The surface that this binder covers is built mainly from one helix and nearby strands of the target, an N-acetyltransferase domain-containing protein from Acidobacteriaceae. It is a mixed surface: acidic side chains line much of the helix, basic ones stand along a strand, and greasy or aromatic groups sit among them. A binder therefore has to match charge in some places and fill space in others. The binder is a nanobody, a single antibody domain that makes contact through three loops, CDR1, CDR2 and CDR3. Everything said here about structure or binding was computed, and none of it was measured.

Target sequence: MMNNDPSQKLMGRFKIEREGQISYLAYEIDGHKSISLLHTKVAPALRSRGIATELAQMAFEYAKENHLKVEIICPFVYHFLNKHPEYKPLVRTSSAYNPAASTNSR

Starting binder sequence: QVQLVESGGGLVQAGGSLRLSCVVSGSSIRFSRLGWYRQAPGKQRELVAAIDFFGSTEYVDSVKGRFTISKDNAKKTVYLQMNSLKPEDTADYFCNLDSLVGDAPPVWGQGTQVTVSS

Here is the predicted structure of the unmutated complex.
Amino acid sequence: MMNNDPSQKLMGRFKIEREGQISYLAYEIDGHKSISLLHTKVAPALRSRGIATELAQMAFEYAKENHLKVEIICPFVYHFLNKHPEYKPLVRTSSAYNPAASTNSR
Amino acid sequence: QVQLVESGGGLVQAGGSLRLSCVVSGSSIRFSRLGWYRQAPGKQRELVAAIDFFGSTEYVDSVKGRFTISKDNAKKTVYLQMNSLKPEDTADYFCNLDSLVGDAPPVWGQGTQVTVSS
Repeated sequence: MMNNDPSQKLMGRFKIEREGQISYLAYEIDGHKSISLLHTKVAPALRSRGIATELAQMAFEYAKENHLKVEIICPFVYHFLNKHPEYKPLVRTSSAYNPAASTNSR
Repeated sequence: QVQLVESGGGLVQAGGSLRLSCVVSGSSIRFSRLGWYRQAPGKQRELVAAIDFFGSTEYVDSVKGRFTISKDNAKKTVYLQMNSLKPEDTADYFCNLDSLVGDAPPVWGQGTQVTVSS
């Protein structure tokens, strides 16, 4: 029963393989139906090719399909959200700000 | 609990066509890299075609222009349209699912035989 593990945290990665190189966006899924998007690693050879944007897009589409609320930890995902406001309803209100800057920007 | 079942193989004359299907149960296919591989007797299994979440496709050179991979996320099905078949295409064809989410190992189907007679 999935509901019998509400405290279970599932660690994993969203992955893209291109030209034999793997890039990823690390996540943690809380059994309370939320997903935290932790950090992005793009293979050095693939930088500046939009791979991080693709990883973020896949993560938000996954969260939408699986009815997960999104918590943004990764700074790149925050910037992605600003350019893709259609995903804002999936995000907790506190995660809509850059976590490093949200309280310090005043 | 994820299972892949191939169908559509058979005997066909050179120059003919076949359409393979792979039905996936126990998982969505949207967040996966789906592939068709083939293995002829005495040879290693080789990638034939793959398609991912973004619709990006990959083909082995020997099938480019003749084979087309596609998918239907709603039906959890991946297809291989094989046109202009040649005797060298004779092999067992296997469906493969490699999740783009998490770290689960790839899942394989049982295979479907394609035999192309000259």

Residues are numbered sequentially along each chain as shown. In the modelled starting complex, CDR1 of the binder faced the target's helix: Arg30 formed salt bridges with the target's Glu61 and Glu65, and Phe31 lay against Met58, Glu61, Tyr62 and Glu65. From CDR2, the binder's Asp52 paired with the target's Arg18, Phe53 covered Met58 and Glu61, and Phe54 touched Ile16 and Glu54. CDR3 ran along the target's strand. There the binder's Leu100 and Gly102 made backbone hydrogen bonds to Lys15 and Arg13, Leu100 also rested on Met58, Val101 filled a space between Phe14, Tyr27 and Tyr62, and Asp103 formed a salt bridge with Arg13. Substitutions were tried in turn, each on the best design so far, which is called the template.

The first design carried F53T, in CDR2. Versus the template, F53T was predicted to bind worse, so the starting design remained the template. Phe53 had covered both Met58 and Glu61 of the target, while Thr53 reached only Met58. The neighbouring Phe54 of the binder picked up a contact with Met58, but this evidently did not make up the difference. The likely reason is that threonine is small and has no aromatic ring to lay over this part of the helix.

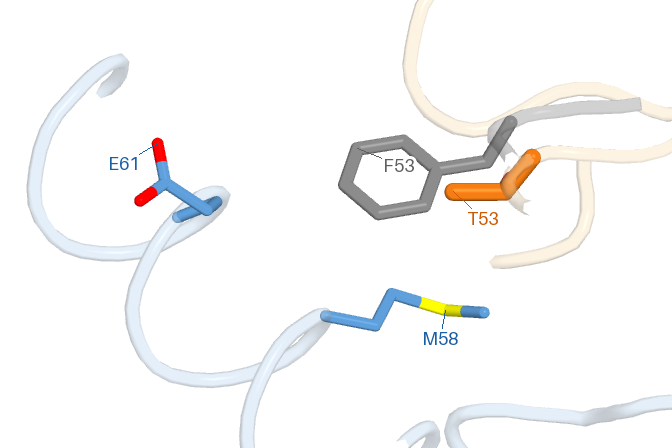
Close-up of F53T, with the old side chain in gray, the new one in orange and the target's Met58 and Glu61 in blue. In every panel, a dashed line is a polar contact in that particular model; the text follows the consensus of the predictions, so the two can differ.

The second design carried G102T, in CDR3. This substitution probably improves binding, according to the prediction, and it became part of the template. Gly102 had paired backbone to backbone with the target's Arg13 and had also hydrogen-bonded to Lys15 through its backbone. Thr102 kept only the bond to Lys15. Gains appeared around it instead: the binder's Ser56 now hydrogen-bonded to Arg18, and the backbones of Ser99 and Val101 bonded to Lys15 and Tyr27. One possible reason is that threonine, less flexible than glycine, held the loop in a more favorable shape.

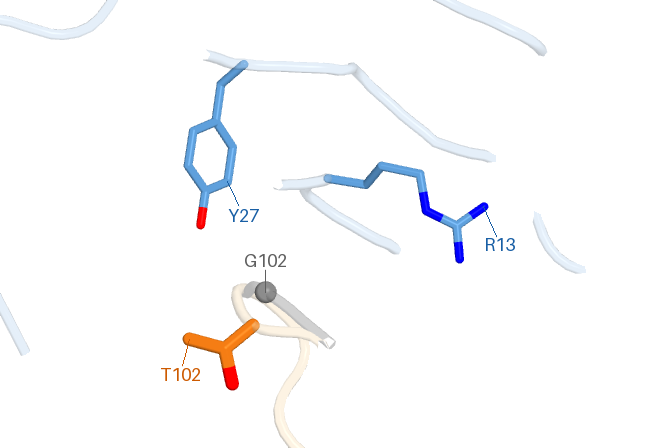
Close-up of G102T, with the target's Arg13 and Tyr27.

The next design carried L100Y, also in CDR3. Predicted affinity for the target after L100Y was greatly reduced, and the template stayed as it was. Tyr100 kept what Leu100 had, the paired backbone hydrogen bonds with the target's Lys15 and the contact with Met58. The losses were elsewhere: the binder's Arg33 gave up its contact and salt bridge with Glu17, and Ser56 lost its hydrogen bond to Arg18. Tyrosine is much bulkier than leucine, and it may have pushed the surrounding loops out of place.

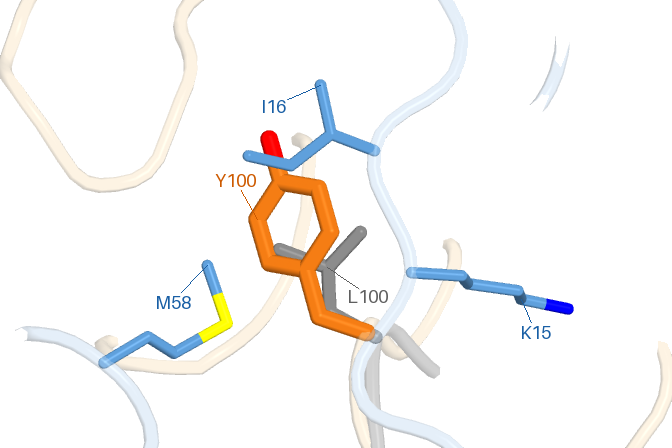
Close-up of L100Y, with the target's Lys15, Ile16 and Met58.

Then came D103E, near the end of CDR3. Versus the template, D103E was predicted to bind about equally well, and it was not carried forward. In the template, Asp103 formed its salt bridge with the target's Lys15. The longer Glu103 bridged both Arg13 and Lys15. The extra ion pair brought no predicted gain, perhaps because charged groups at a protein's surface give up favorable contact with water when they pair.

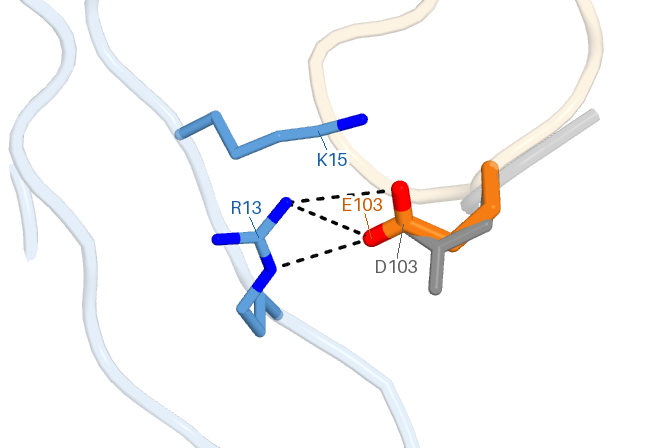
Close-up of D103E, with the target's Arg13 and Lys15.

The following design combined R30Y + V101F, one substitution in CDR1 and one in CDR3. Together they probably impair binding severely, by the prediction, and the template was kept. Before the change, Arg30 held the target's Glu61 and Glu65 by salt bridges, and Val101 sat among Phe14, Tyr27 and Tyr62 with a backbone hydrogen bond to Tyr27. Afterwards the model gave no placement reliable enough to read contacts from. Tyrosine lacks arginine's positive charge and phenylalanine is larger than valine, so either change could have done harm, and this design cannot separate them.

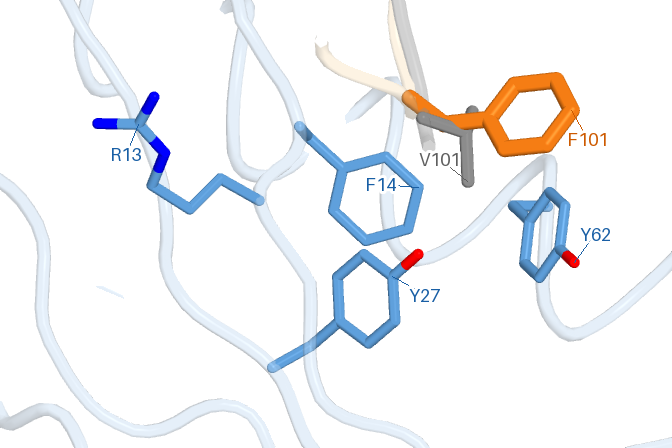
Close-up of V101F, with the target's Arg13, Phe14, Tyr27 and Tyr62.

Another pair, R30I + F31H, changed two neighbours in CDR1. Predicted affinity for the target after R30I + F31H was greatly reduced, and the template did not change. Arg30 had bridged the target's Glu61 and Glu65, and Phe31 had rested against Met58, Glu61, Tyr62 and Glu65. No dependable arrangement was modelled for Ile30 or His31. Isoleucine cannot answer the two acids with a charge, and histidine is smaller and more polar than phenylalanine. Both losses are plausible causes, but their shares are unknown.

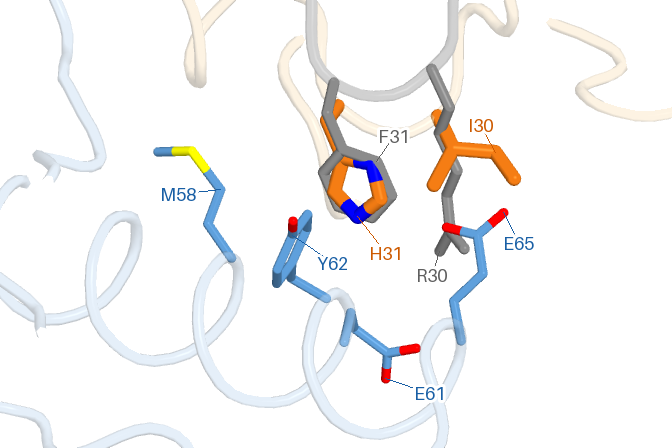
Close-up of R30I and F31H, with the target's Met58, Glu61, Tyr62 and Glu65.

D52E came next, in CDR2. Versus the template, D52E was predicted to bind worse, and it was dropped. Glu52 preserved the salt bridge that Asp52 had made with the target's Arg18, but it also came close to the target's Glu54, which has the same charge. Meanwhile the binder's Arg33 lost its salt bridge with Glu17, and Phe54 lost its contact with Ile16. The extra length of glutamate, bringing one acid near another, is a reasonable explanation.

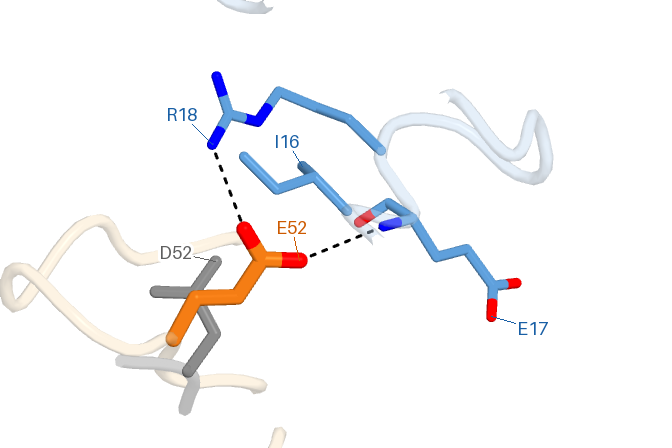
Close-up of D52E, with the target's Ile16, Glu17 and Arg18.

V101F was then tried by itself. Alone, it probably impairs binding severely, by the prediction, so valine stayed in the template. Val101 had touched the target's Phe14, Tyr27 and Tyr62 and hydrogen-bonded to Tyr27 through its backbone, and with Phe101 no trustworthy contacts could be assigned. The likely cause is size, since the space that suits valine may not admit a phenylalanine ring. The result also bears on the earlier R30Y + V101F pair: V101F is enough to produce a large predicted loss, which leaves the effect of R30Y unknown.

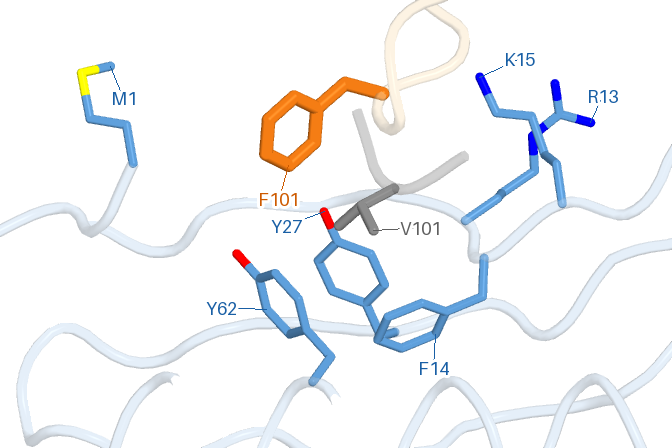
Close-up of V101F, laid onto the earlier design's pose, with the target's Met1, Arg13, Phe14, Lys15, Tyr27 and Tyr62.

The next design joined R33D + F54M, from CDR1 and CDR2. Predicted affinity for the target after R33D + F54M was greatly reduced, and the template was retained. Arg33 had paired with the target's Glu17, and Phe54 had covered Ile16, Glu54 and Gln57. The model of the new design was too uncertain to show what replaced these contacts. Aspartate would set a negative charge where a positive one had faced Glu17, which probably hurt, but methionine also removed an aromatic ring, and the two effects were not tested apart.

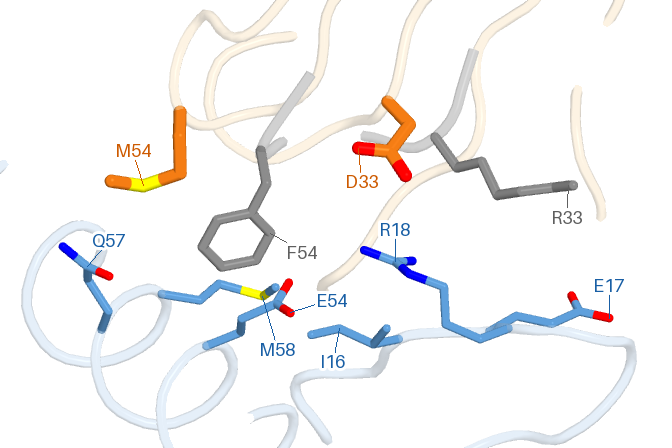
Close-up of R33D and F54M, with the target's Ile16, Glu17, Arg18, Glu54, Gln57 and Met58.

D98R was placed at the start of CDR3. Versus the template, D98R was predicted to bind better, and it was carried forward alongside G102T. Neither Asp98 nor Arg98 had a lasting contact with the target, and the binder's Ser99 even lost its backbone hydrogen bond to Lys15. The modelled contacts therefore do not explain the gain.

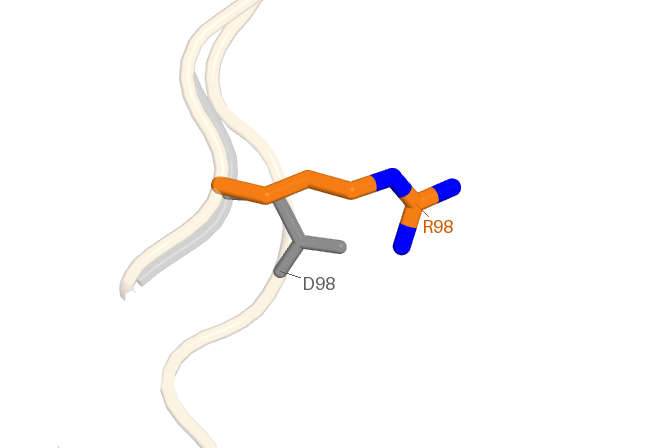
Close-up of D98R, where no target residue is close enough to be drawn.

The design after that returned to position 103 with D103N. The substitution probably makes little difference to binding, by the prediction, and aspartate was kept. Asp103 had a salt bridge with the target's Lys15, whereas Asn103, which is uncharged, made only slight contact with that lysine. An ion pair that can be removed at so little predicted cost was probably contributing little, in line with the result for D103E.

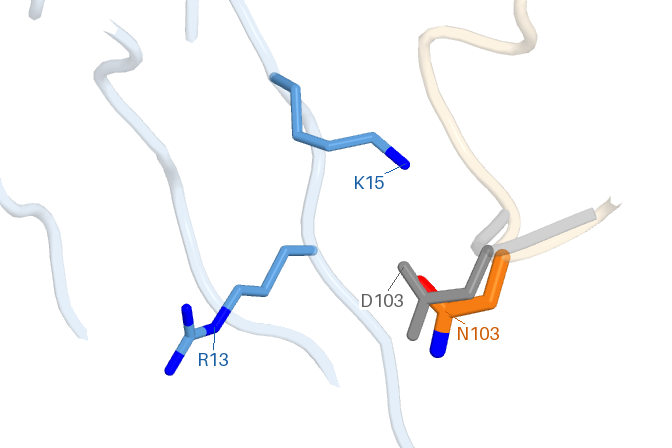
Close-up of D103N, with the target's Arg13 and Lys15.

S28D + F31I then altered CDR1 at two places. Predicted affinity for the target after S28D + F31I was greatly reduced, and the template was left alone. Ser28 had only grazed the target's Glu65, while Phe31 had broad contact with Met58, Glu61, Tyr62 and Glu65. The new side chains could not be placed with confidence. Asp28 would add a negative charge near an acidic residue, and Ile31 would lose the aromatic ring. Either may be to blame, or both.

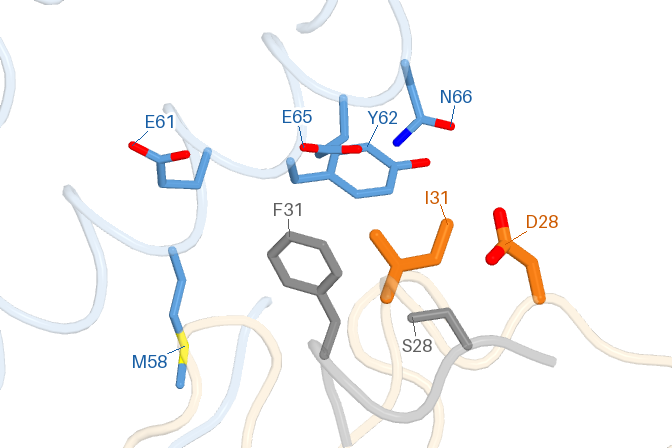
Close-up of S28D and F31I, with the target's Met58, Glu61, Tyr62, Glu65 and Asn66.

Position 100 was revisited with L100I. Versus the template, L100I was predicted to bind worse, so leucine remained. Ile100 showed the same contacts as Leu100: paired backbone hydrogen bonds with the target's Lys15 and a greasy contact with Met58. The contacts do not account for the loss. The two side chains differ only in where they branch, so a subtle matter of shape is possible.

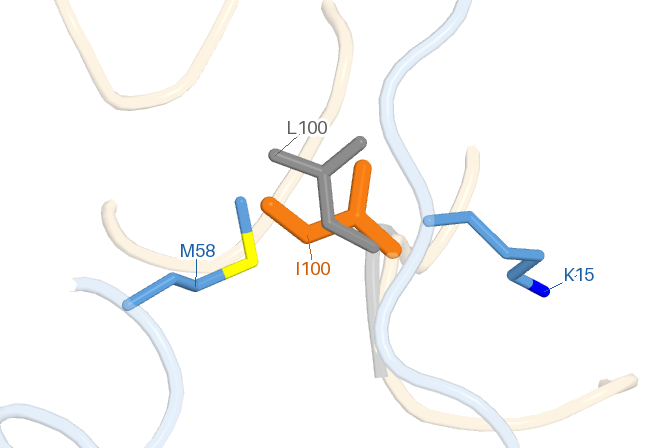
Close-up of L100I, with the target's Lys15 and Met58.

F53Y revisited CDR2. It probably makes little difference to binding, by the prediction, and it was not adopted. Phe53 had touched the target's Met58 and Glu61, and Tyr53 touched only Met58, while the binder's Phe54 lost its contact with Gln57. F53T had also given up Glu61, yet it was predicted to be worse. What tyrosine keeps and threonine lacks is the aromatic ring, and that is probably what counts here.

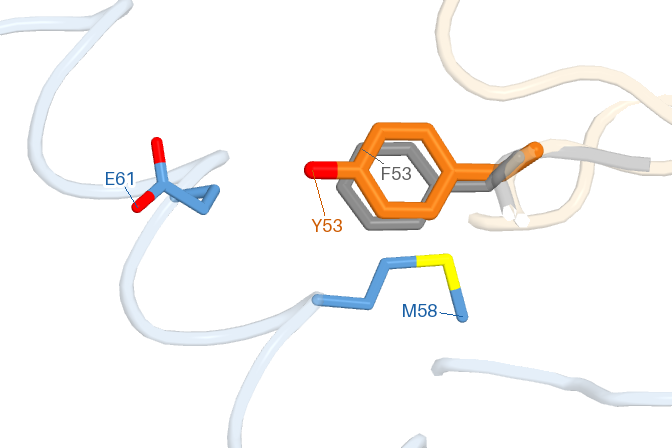
Close-up of F53Y, with the target's Met58 and Glu61.

The next design brought together S56T + L100Q, from CDR2 and CDR3. Predicted affinity for the target after S56T + L100Q was improved, and both substitutions entered the template. Ser56 had made only a glancing contact with the target's Arg18, and Thr56 rested against it more firmly. Gln100 kept the backbone pairing with Lys15 and the contact with Met58, and its side chain added a hydrogen bond to the backbone of Lys15. Glutamine's polar end offers a bond that leucine cannot make, which may have helped, but the pair was never split, so the gain belongs to both.

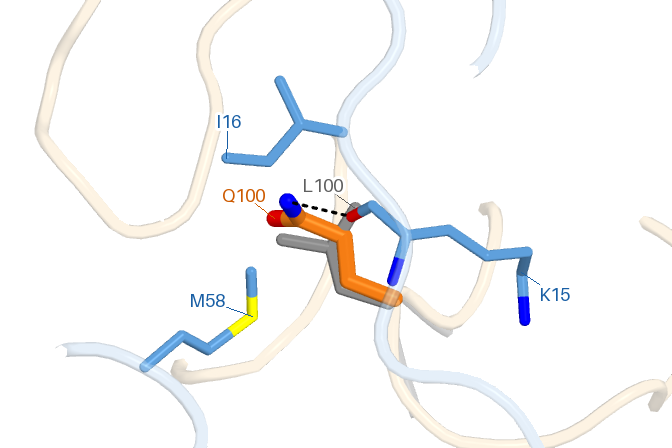
Close-up of L100Q, with the target's Lys15, Ile16 and Met58.

T102S tested position 102 again. Versus the template, T102S was predicted to bind about equally well, and threonine was kept. Ser102 held the same backbone hydrogen bond to the target's Lys15, although the binder's Val101 lost its contact with Tyr27. Serine is smaller than threonine but shares its hydroxyl group, and the position seems to tolerate either.

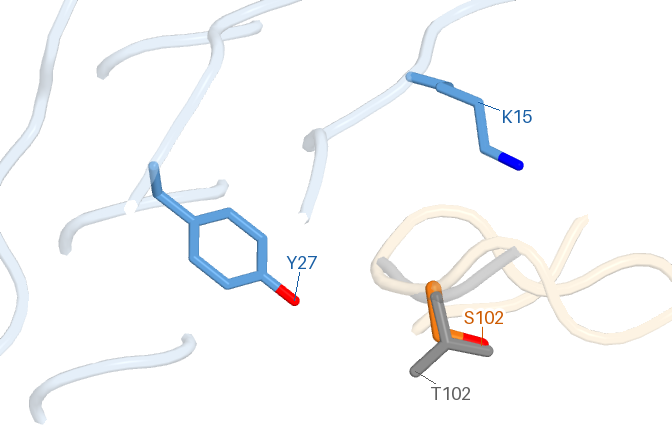
Close-up of T102S, with the target's Lys15 and Tyr27.

The best design overall was therefore the one carrying G102T + D98R + S56T + L100Q, and it was predicted to bind far better than the starting design.

Final binder sequence: QVQLVESGGGLVQAGGSLRLSCVVSGSSIRFSRLGWYRQAPGKQRELVAAIDFFGTTEYVDSVKGRFTISKDNAKKTVYLQMNSLKPEDTADYFCNLRSQVTDAPPVWGQGTQVTVSS

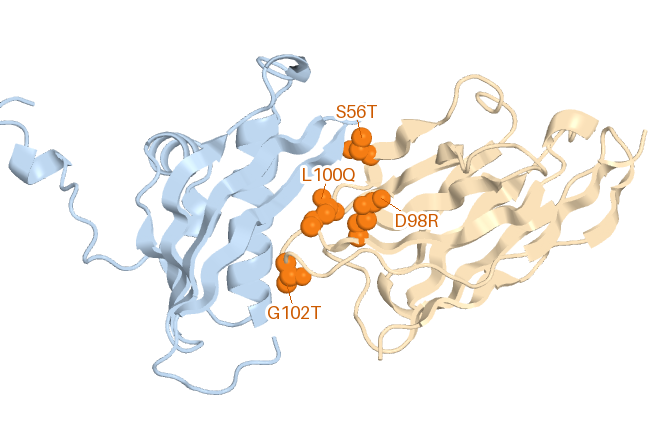
The whole final complex, with the target in pale blue, the binder in pale orange and the side chains that differ from the start shown as orange spheres.

What, then, does this target want from a binder? The predictions favor positive charge facing its acidic groups, with the binder's Arg30 near Glu61 and Glu65 and Arg33 near Glu17. Replacing either arginine went with large predicted losses, though always alongside a second change. Against Arg18 they favor a short acid, Asp52, because the longer glutamate was predicted to be worse. Phe31 and Phe54 make broad contacts and are best left alone, although they too were changed only in pairs. Position 53 wants an aromatic ring, either phenylalanine or tyrosine.

In CDR3, position 101 wants a side chain as compact as valine, and phenylalanine should be avoided there. Position 100 seems to suit a slender side chain: leucine served, glutamine came with a gain when paired with S56T, and isoleucine and especially tyrosine were predicted to be worse. Position 102 favors threonine over glycine, with serine about as good as threonine. Position 103 is permissive, since neither a longer acid nor the loss of charge mattered much. Arginine at position 98 is favored for reasons the contacts do not reveal, a reminder that a helpful substitution need not touch the target at all.